# Side-chain requirements of a nanobody against a phosphohydrolase-associated domain

The nanobody covers a helical surface of a phosphohydrolase-associated domain-containing protein from Dehalococcoidia. One stretch of this surface is rich in glutamate and arginine, and beside it lie aliphatic side chains bordered by polar ones. All structures and binding outcomes described here are computed predictions, with no affinity measurements behind them.

Target sequence: MSPETREAANALRQFLFERVYNIAREEAERAREVVRLLYQYLIGHDEALPTEYKLRDESVARRVVDYIAGMTDNYAQGMAERIITSQHERKARI

Starting nanobody (VHH): QVQLVESGGGSVQAGGSLRLSCAASGYTPVLLLIGWFRQAPGKEREGVAALRTSSGRLYYADSVKGRFTVSLDNAKNTVYLQMNSLKPEDTALYYCAAALLFRGSFDNEDYYDYWGQGTQVTVSA

Predicted starting complex, target first:
């Protein structure tokens, strides 16, 4: 393998690794941000929990965590956007 | 009911510095992305810089990299934009904006949920 071919292969390998790493990092950051938003909302709005979770003999914080842990990613993201929309409606009234 | 109030604008000669402040009040929920935009007369508003509070990650437009710095003072609930080596083309109305989630870019104004009223920066030659 020529020195030029080895250098090209190494450059390609570095480019692909950095791209995959950055995508995974971004996805993880967004997932944590959605979960944090949901937790902060639900801890102050436990009436929004499904009845199954309201009736548990656990702290509010534990019931909220268990509810979020059972969500699909799509459901969680959808709820986060609905929460944001409801905050905008309150702002419009002022 | 998040309110954002900018301050620190003014006039300065080219090469000078200014520090803008964005004070957030009205509170819950947590502001995830706090950004600075600017609009010069007759131009579209453009993203300048932003801070992603969950990670501390910073974003800058190419035109201001190395000259502008964003920082956060959690105790005062205030984000700063330090502007150094100012140029006449930096003259604009500067806005603070905030978002509850990061939606893919720091510089798309449609992705921000709250806006301040703006503070004027004028840089003379």
């Amino acid at each position: 393998m020529s020195p030029e071919t080895r250098e090209a292969a190494n450059a390609l390998r570095q480019f692909l690794f950095e791209r995959v790493y950055n995508i995974a990092r971004e996805e993880a950051e967004r997932a944590r941000e959605v979960v944090r938003l949901l937790y902060q909302y639900l801890i102050g709005h436990d009436e929004a929990l499904p009845t199954e979770y309201k009736l548990r003999d656990e702290s509010v914080a534990r019931r909220v965590v268990d509810y979020i842990a059972g969500m699909t990613d799509n459901y969680a993201q959808g709820m986060a956007e609905r929460i944001i929309t409801s905050q905008h409606e309150r702002k419009a009234r002022i | 009911q998040v309110q954002l109030v900018e301050s620190g604008g003014g006039s300065v000669q080219a090469g000078g510095s200014l520090r803008l402040s964005c004070a957030a009040s009205g509170y819950t929920p947590v502001l995830l992305l706090i950004g600075w935009f600017r609009q010069a007369p007759g131009k579209e508003r453009e993203g300048v810089a932003a801070l992603r509070t969950s990670s501390g990650r910073l974003y800058y437009a190419d035109s201001v990299k190395g000259r502008f710095t964003v920082s956060l003072d959690n105790a005062k609930n205030t984000v700063y934009l330090q502007m150094n080596s100012l140029k006449p083309e930096d003259t604009a109305l500067y806005y603070c904006a905030a978002a509850l989630l990061f939606r893919g870019s720091f510089d798309n104004e449609d992705y921000y949920d709250y806006w301040g009223q703006g503070t004027q920066v004028t840089v003379s030659a």

Residues are numbered sequentially along each chain, without an antibody numbering scheme. Initially, CDR1 meets target Glu33 and Gln40, while CDR2 forms salt bridges with target Glu26, Glu29 and Glu33. CDR3 reaches the target's hydrophobic Val34, Leu37 and Ile84, along with Glu81, His88 and Lys91. Each candidate is made from, and compared with, the best design so far, called the working design.

## L31P and L32V

With L31P and L32V in CDR1, modelled binding rises. Leu31 has no lasting contact with the target, whereas Pro31 grazes target Arg36, and Val32 rests against target Glu33 as Leu32 does. Nearby, binder Pro29 gains contact with target Leu37, and the backbone of binder Val30 forms a hydrogen bond to target Gln40. Proline and a β-branched valine may restrain the loop in a favorable shape, although their contributions cannot be separated. This candidate becomes the working design.

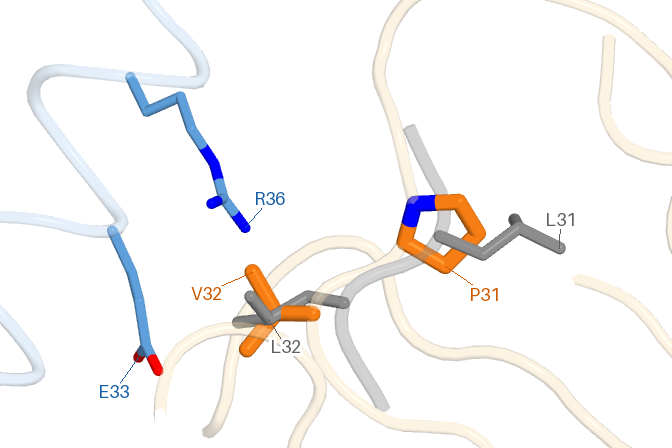
L31P and L32V beside target Glu33 and Arg36, with old side chains in gray, new ones in orange and target residues in blue. Each close-up shows one of several predicted models, with close polar atoms joined by dashes; only those that persist from model to model count as bonds in the text.

## L101I

In the presence of L101I, predicted binding appears unaffected. In CDR3, Leu101 lies against target Glu33, Val34, Leu37 and Ile84, and isoleucine keeps the hydrophobic partners while losing Glu33. Elsewhere, binder Phe102 meets target Arg30, binder Gln1 meets target Lys91, and binder Val30 no longer nestles against target Gln40. An aliphatic residue of equal size seems acceptable here, but the working design keeps leucine.

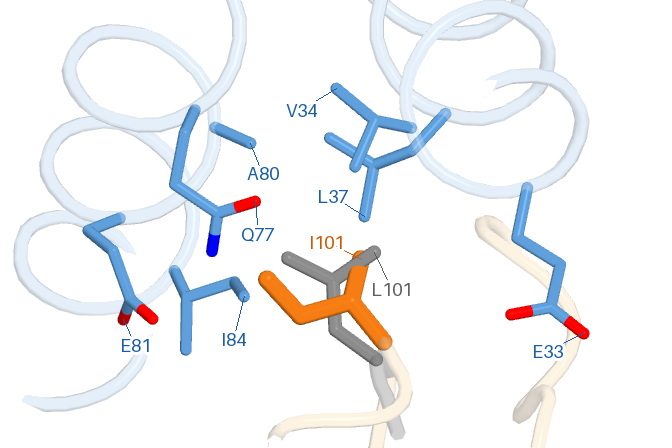
L101I among target Glu33, Val34, Leu37 and Ile84.

## S54P

When S54P is introduced into CDR2, the computed complex is about as tight as before. Ser54 touches and hydrogen-bonds to target Glu33, while proline, lacking a hydroxyl, leans against target Arg36 instead. The hydrogen bond thus appears dispensable, perhaps because the new contact compensates. Serine is retained.

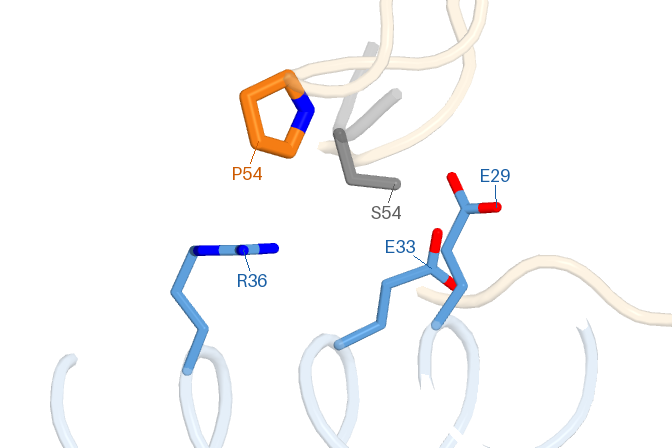
S54P near target Glu33 and Arg36.

## L100P and R103Y

For L100P with R103Y, both in CDR3, predicted binding stays put. Pro100 preserves the contact of Leu100 with target Ile84. Tyr103 replaces the arginine's salt bridge to target Glu81 with a hydrogen bond, and lies against both Glu81 and target Arg93. Binder Asp113 meanwhile loses its hydrogen bond to target His88. Gains and losses may cancel, and neither mutation is carried forward.

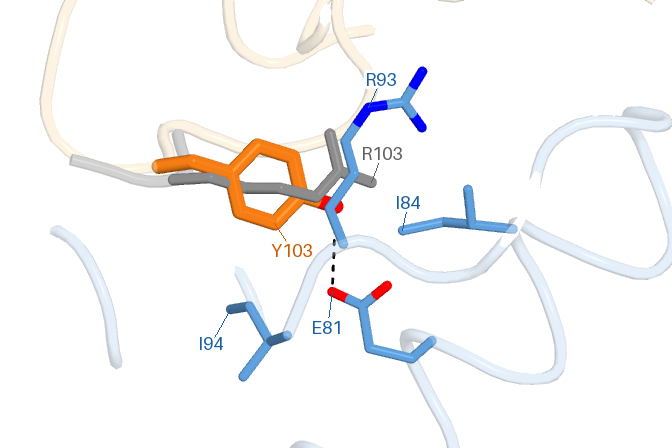
R103Y near target Glu81 and Arg93.

## P29I

Testing P29I in CDR1 raises binding in the model. Pro29 touches target Leu37, and isoleucine keeps that contact while extending to target Tyr41. The longer nonpolar side chain probably covers more of this aliphatic and aromatic surface. Ile29 joins the working design.

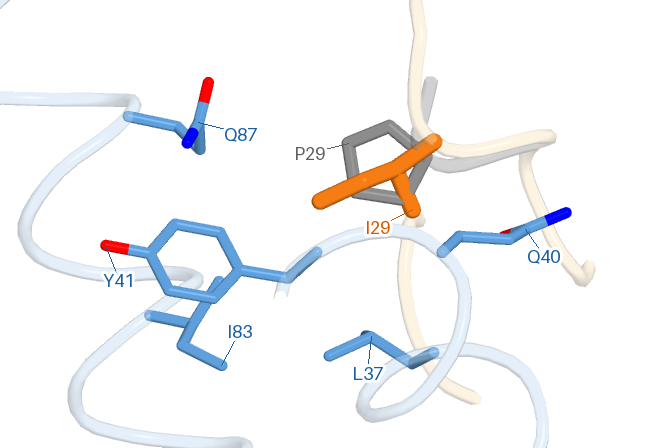
P29I beside target Leu37 and Tyr41.

## S54Q and R57Y

With S54Q and R57Y present in CDR2, predicted binding appears diminished. Gln54 leaves target Glu33 for Arg36. Tyr57 finds no stable partner, whereas Arg57 forms a salt bridge with target Glu29, despite lying near the positive target Arg25. A new hydrogen bond from binder Ser55 to target Glu29 apparently does not compensate. Since proline at position 54 makes a similar shift harmlessly, the lost salt bridge is the likelier cause, though it is not isolated. The pair is discarded.

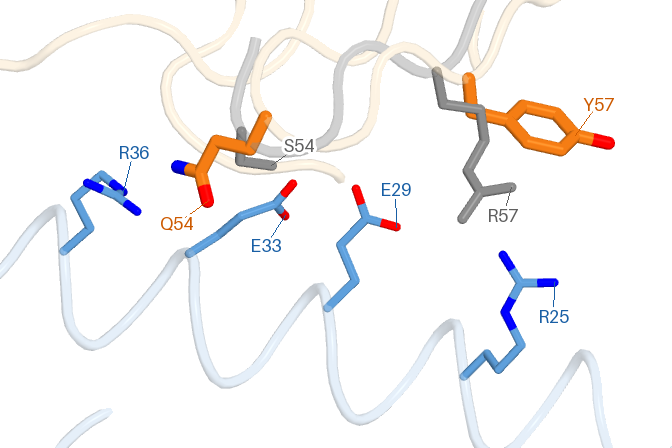
S54Q and R57Y near target Arg25, Glu29, Glu33 and Arg36.

## D110N

When D110N is made in CDR3, the modelled complex is essentially no different in strength. Neither aspartate nor asparagine makes a persistent contact with the target, so removing this charge plausibly matters little. Asp110 stays.

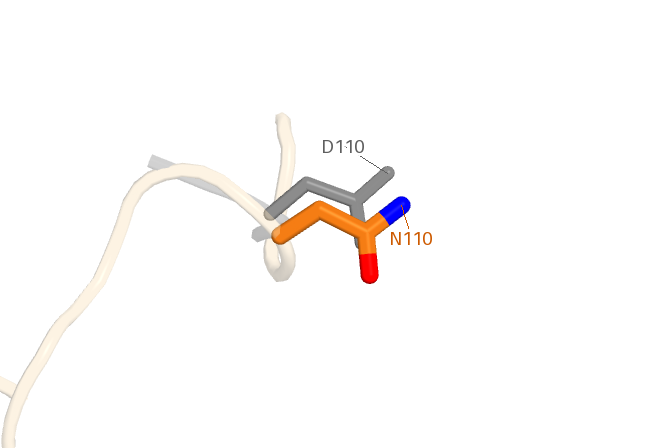
D110N, with no target residue close enough to be drawn.

## L101I and F102L

For L101I combined with F102L, predicted binding goes down sharply. In this comparison Leu101 touches target Glu33, Val34 and Ile84, while Ile101 touches Leu37 and Ile84. The neighboring Phe102 lies against target Glu26, whereas Leu102 meets target Arg30. Because L101I alone is neutral in an earlier working design, suspicion falls on the loss of the aromatic ring or on the combination. Neither mutation is kept.

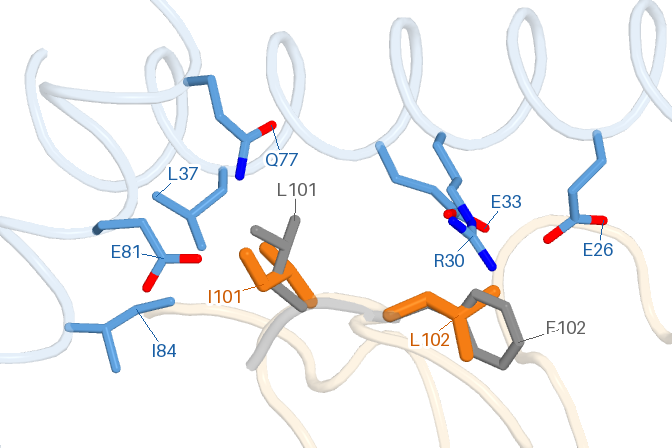
L101I and F102L near target Glu26, Arg30, Glu33, Leu37 and Ile84.

## L101F

With L101F alone, modelled binding drops steeply. Phenylalanine keeps the leucine's contacts with target Val34 and Ile84 but exchanges Glu33 for Arg30. The disturbance spreads through the binder: Ile29 loses target Tyr41, Leu100 loses target Ile84, and Arg103 loses its salt bridge to target Glu81. The ring is probably too bulky for the site and displaces the surrounding loops. Leu101 remains.

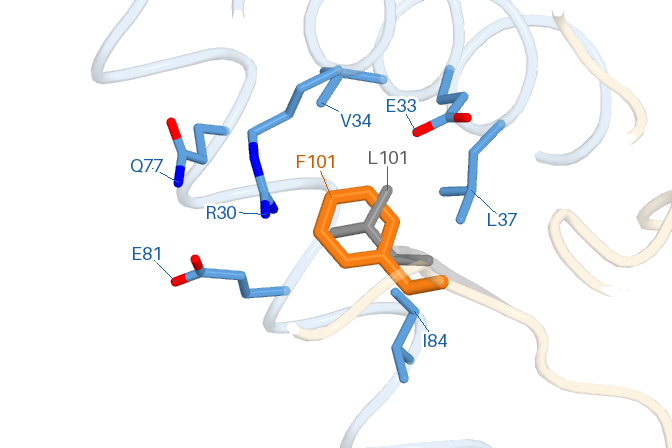
L101F among target Arg30, Glu33, Val34 and Ile84.

## Y111D and Y114F

In the presence of Y111D and Y114F in CDR3, predicted binding appears enhanced. Position 111 has no consistent contact with the target as either tyrosine or aspartate, and Phe114 only brushes target Gln87, as Tyr114 does. The contacts therefore do not explain the gain, and neither mutation can be credited alone. Both enter the working design.

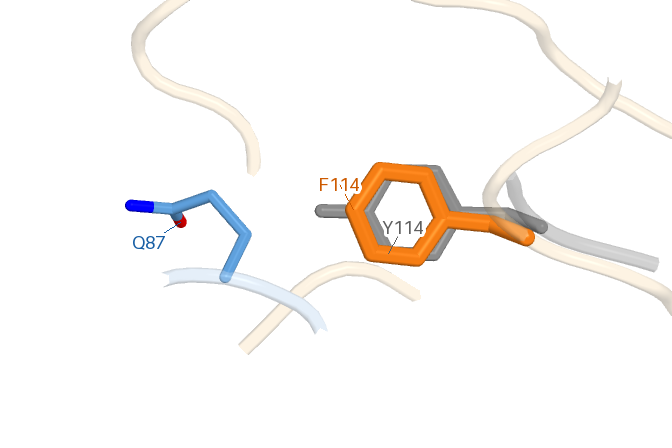
Y114F near target Gln87.

## F102N

When F102N is introduced, the computed complex is weaker. Phe102 here lies against target Arg30, whereas Asn102 engages that residue through a backbone hydrogen bond. Binder Arg57 also loses a salt bridge to target Glu26 and settles against target Arg25. An aromatic face suits the long side chain and flat charged group of arginine, and a small amide is probably a poor substitute. Phenylalanine is retained.

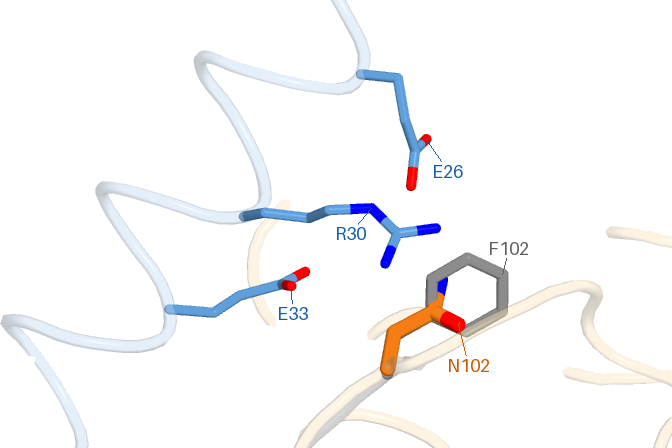
F102N near target Glu26, Arg30 and Glu33.

## L101F and F102L

For L101F together with F102L, predicted binding falls markedly. In the working design, Leu101 sits among target Glu33, Val34, Leu37 and Ile84, with Phe102 against target Arg30. The candidate cannot be placed reliably on the target, so its contacts cannot be interpreted. Shrinking residue 102 evidently does not rescue phenylalanine at 101, and the exchange is dropped.

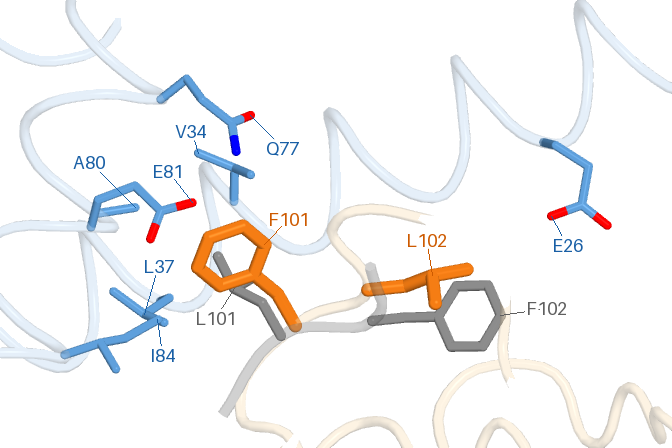
L101F and F102L, drawn with target Glu26, Val34, Leu37 and Ile84.

## F102P

Testing F102P lowers modelled binding greatly. Like asparagine, proline trades the ring's contact with target Arg30 for a backbone hydrogen bond. Binder Thr53 gains a hydrogen bond to target Arg36, but binder Arg52 and Arg57 both lose their salt bridges to target Glu26. Beyond removing the aromatic surface, proline may constrain CDR3 unfavorably. The working design is unchanged.

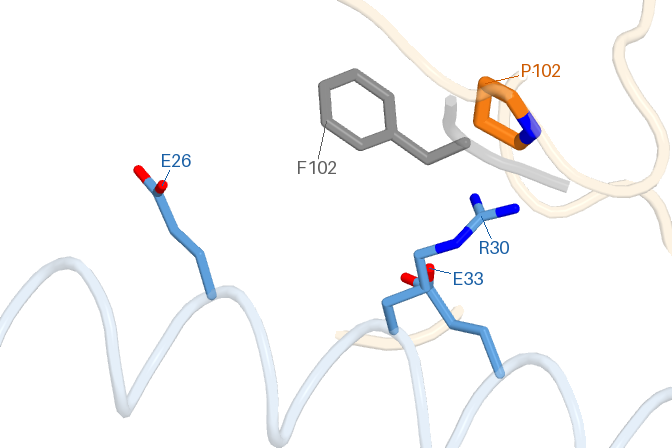
F102P near target Glu26, Arg30 and Glu33.

## S54D

In the presence of S54D, predicted binding appears severely diminished. Where serine hydrogen-bonds to target Glu33, aspartate places a negative charge beside it. Binder Arg52 loses its salt bridges to target Glu26 and Glu29, and new CDR3 contacts with target Glu33 and Gln87 do not make up the deficit. Given that proline is tolerated, repulsion is a better explanation than the missing hydrogen bond. Ser54 stays.

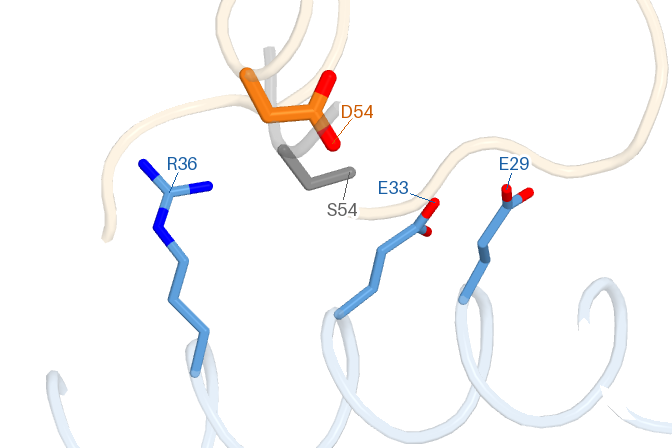
S54D near target Glu29, Glu33 and Arg36.

## S54N and L101Q

When S54N and L101Q are introduced together, the modelled complex is much weaker. Asn54 hydrogen-bonds to target Arg36 instead of Glu33. Gln101 retains target Ile84 but loses the leucine's contacts with Glu33, Val34 and Leu37. A polar amide on this hydrophobic patch is a plausible cause, although Asn54 may also contribute. Both are set aside.

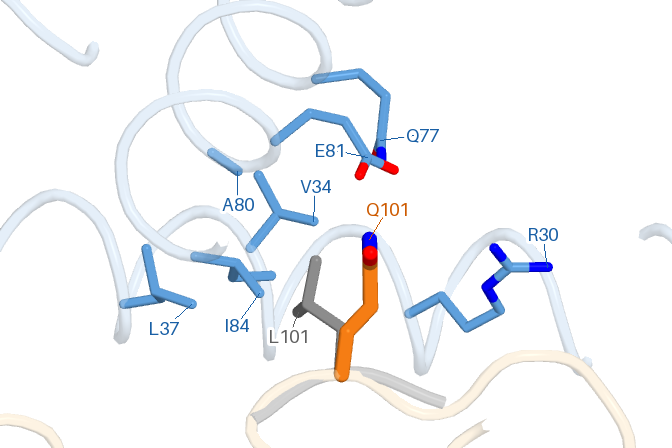
L101Q among target Val34, Leu37 and Ile84.

## G104D and D113N

For G104D with D113N in CDR3, predicted binding goes down. Gly104 skims target Arg30, but aspartate finds no lasting partner there. Asn113 keeps the hydrogen bond of Asp113 to target His88 while losing its close packing with that residue. New hydrogen bonds appear from binder Ser54 to target Glu29 and from the binder Arg103 backbone to target Arg30. Losing either glycine's flexibility or the charge beside histidine could explain the decline, and neither mutation is adopted.

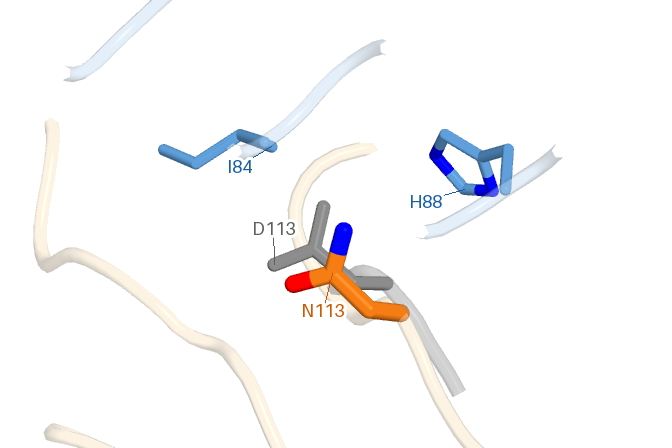
D113N near target Ile84 and His88.

## The resulting design

The best design overall carries P29I, L31P, L32V, Y111D and Y114F. Its predicted binding is far better than that of the starting nanobody, although its modelled interface is only moderately confident.

Final sequence: QVQLVESGGGSVQAGGSLRLSCAASGYTIVPVLIGWFRQAPGKEREGVAALRTSSGRLYYADSVKGRFTVSLDNAKNTVYLQMNSLKPEDTALYYCAAALLFRGSFDNEDDYDFWGQGTQVTVSA

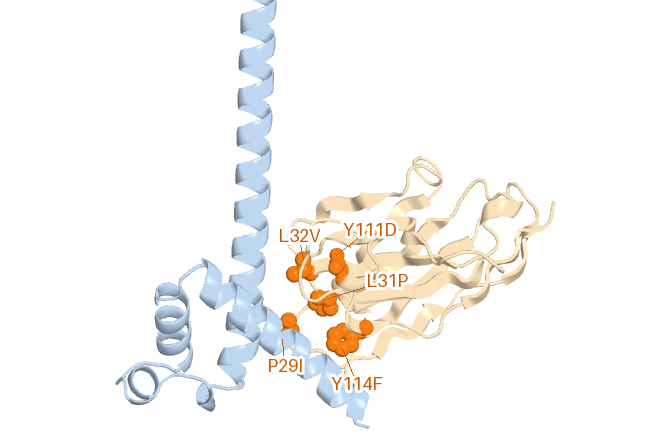
The final complex, with the target in pale blue, the binder in pale orange and the side chains that differ from the start as orange spheres.

## What the target asks of a binder

The predictions favor a leucine-sized aliphatic residue at binder position 101, against target Val34, Leu37 and Ile84, and phenylalanine at 102, beside target Arg30. In CDR1 they favor isoleucine at 29, over target Leu37 and in some models Tyr41, together with the Pro31 and Val32 pair, which accompanies a backbone hydrogen bond from Val30 to target Gln40.

Facing target Glu26, Glu29 and Glu33, the models support keeping binder Arg52 and Arg57, although neither is tested alone, with a small uncharged residue such as serine or proline at 54. At the other end of the interface, binder Leu100 meets target Ile84, Arg103 pairs with target Glu81, and Asp113 hydrogen-bonds to target His88. Positions 100 and 103 tolerate a joint change, while Asp111 and Phe114 are favored together for reasons that remain unclear.

The predictions argue against a bulky ring at 101, and probably a polar side chain there too. They also disfavor removing the aromatic ring at 102 or placing a negative charge at 54, next to target Glu33.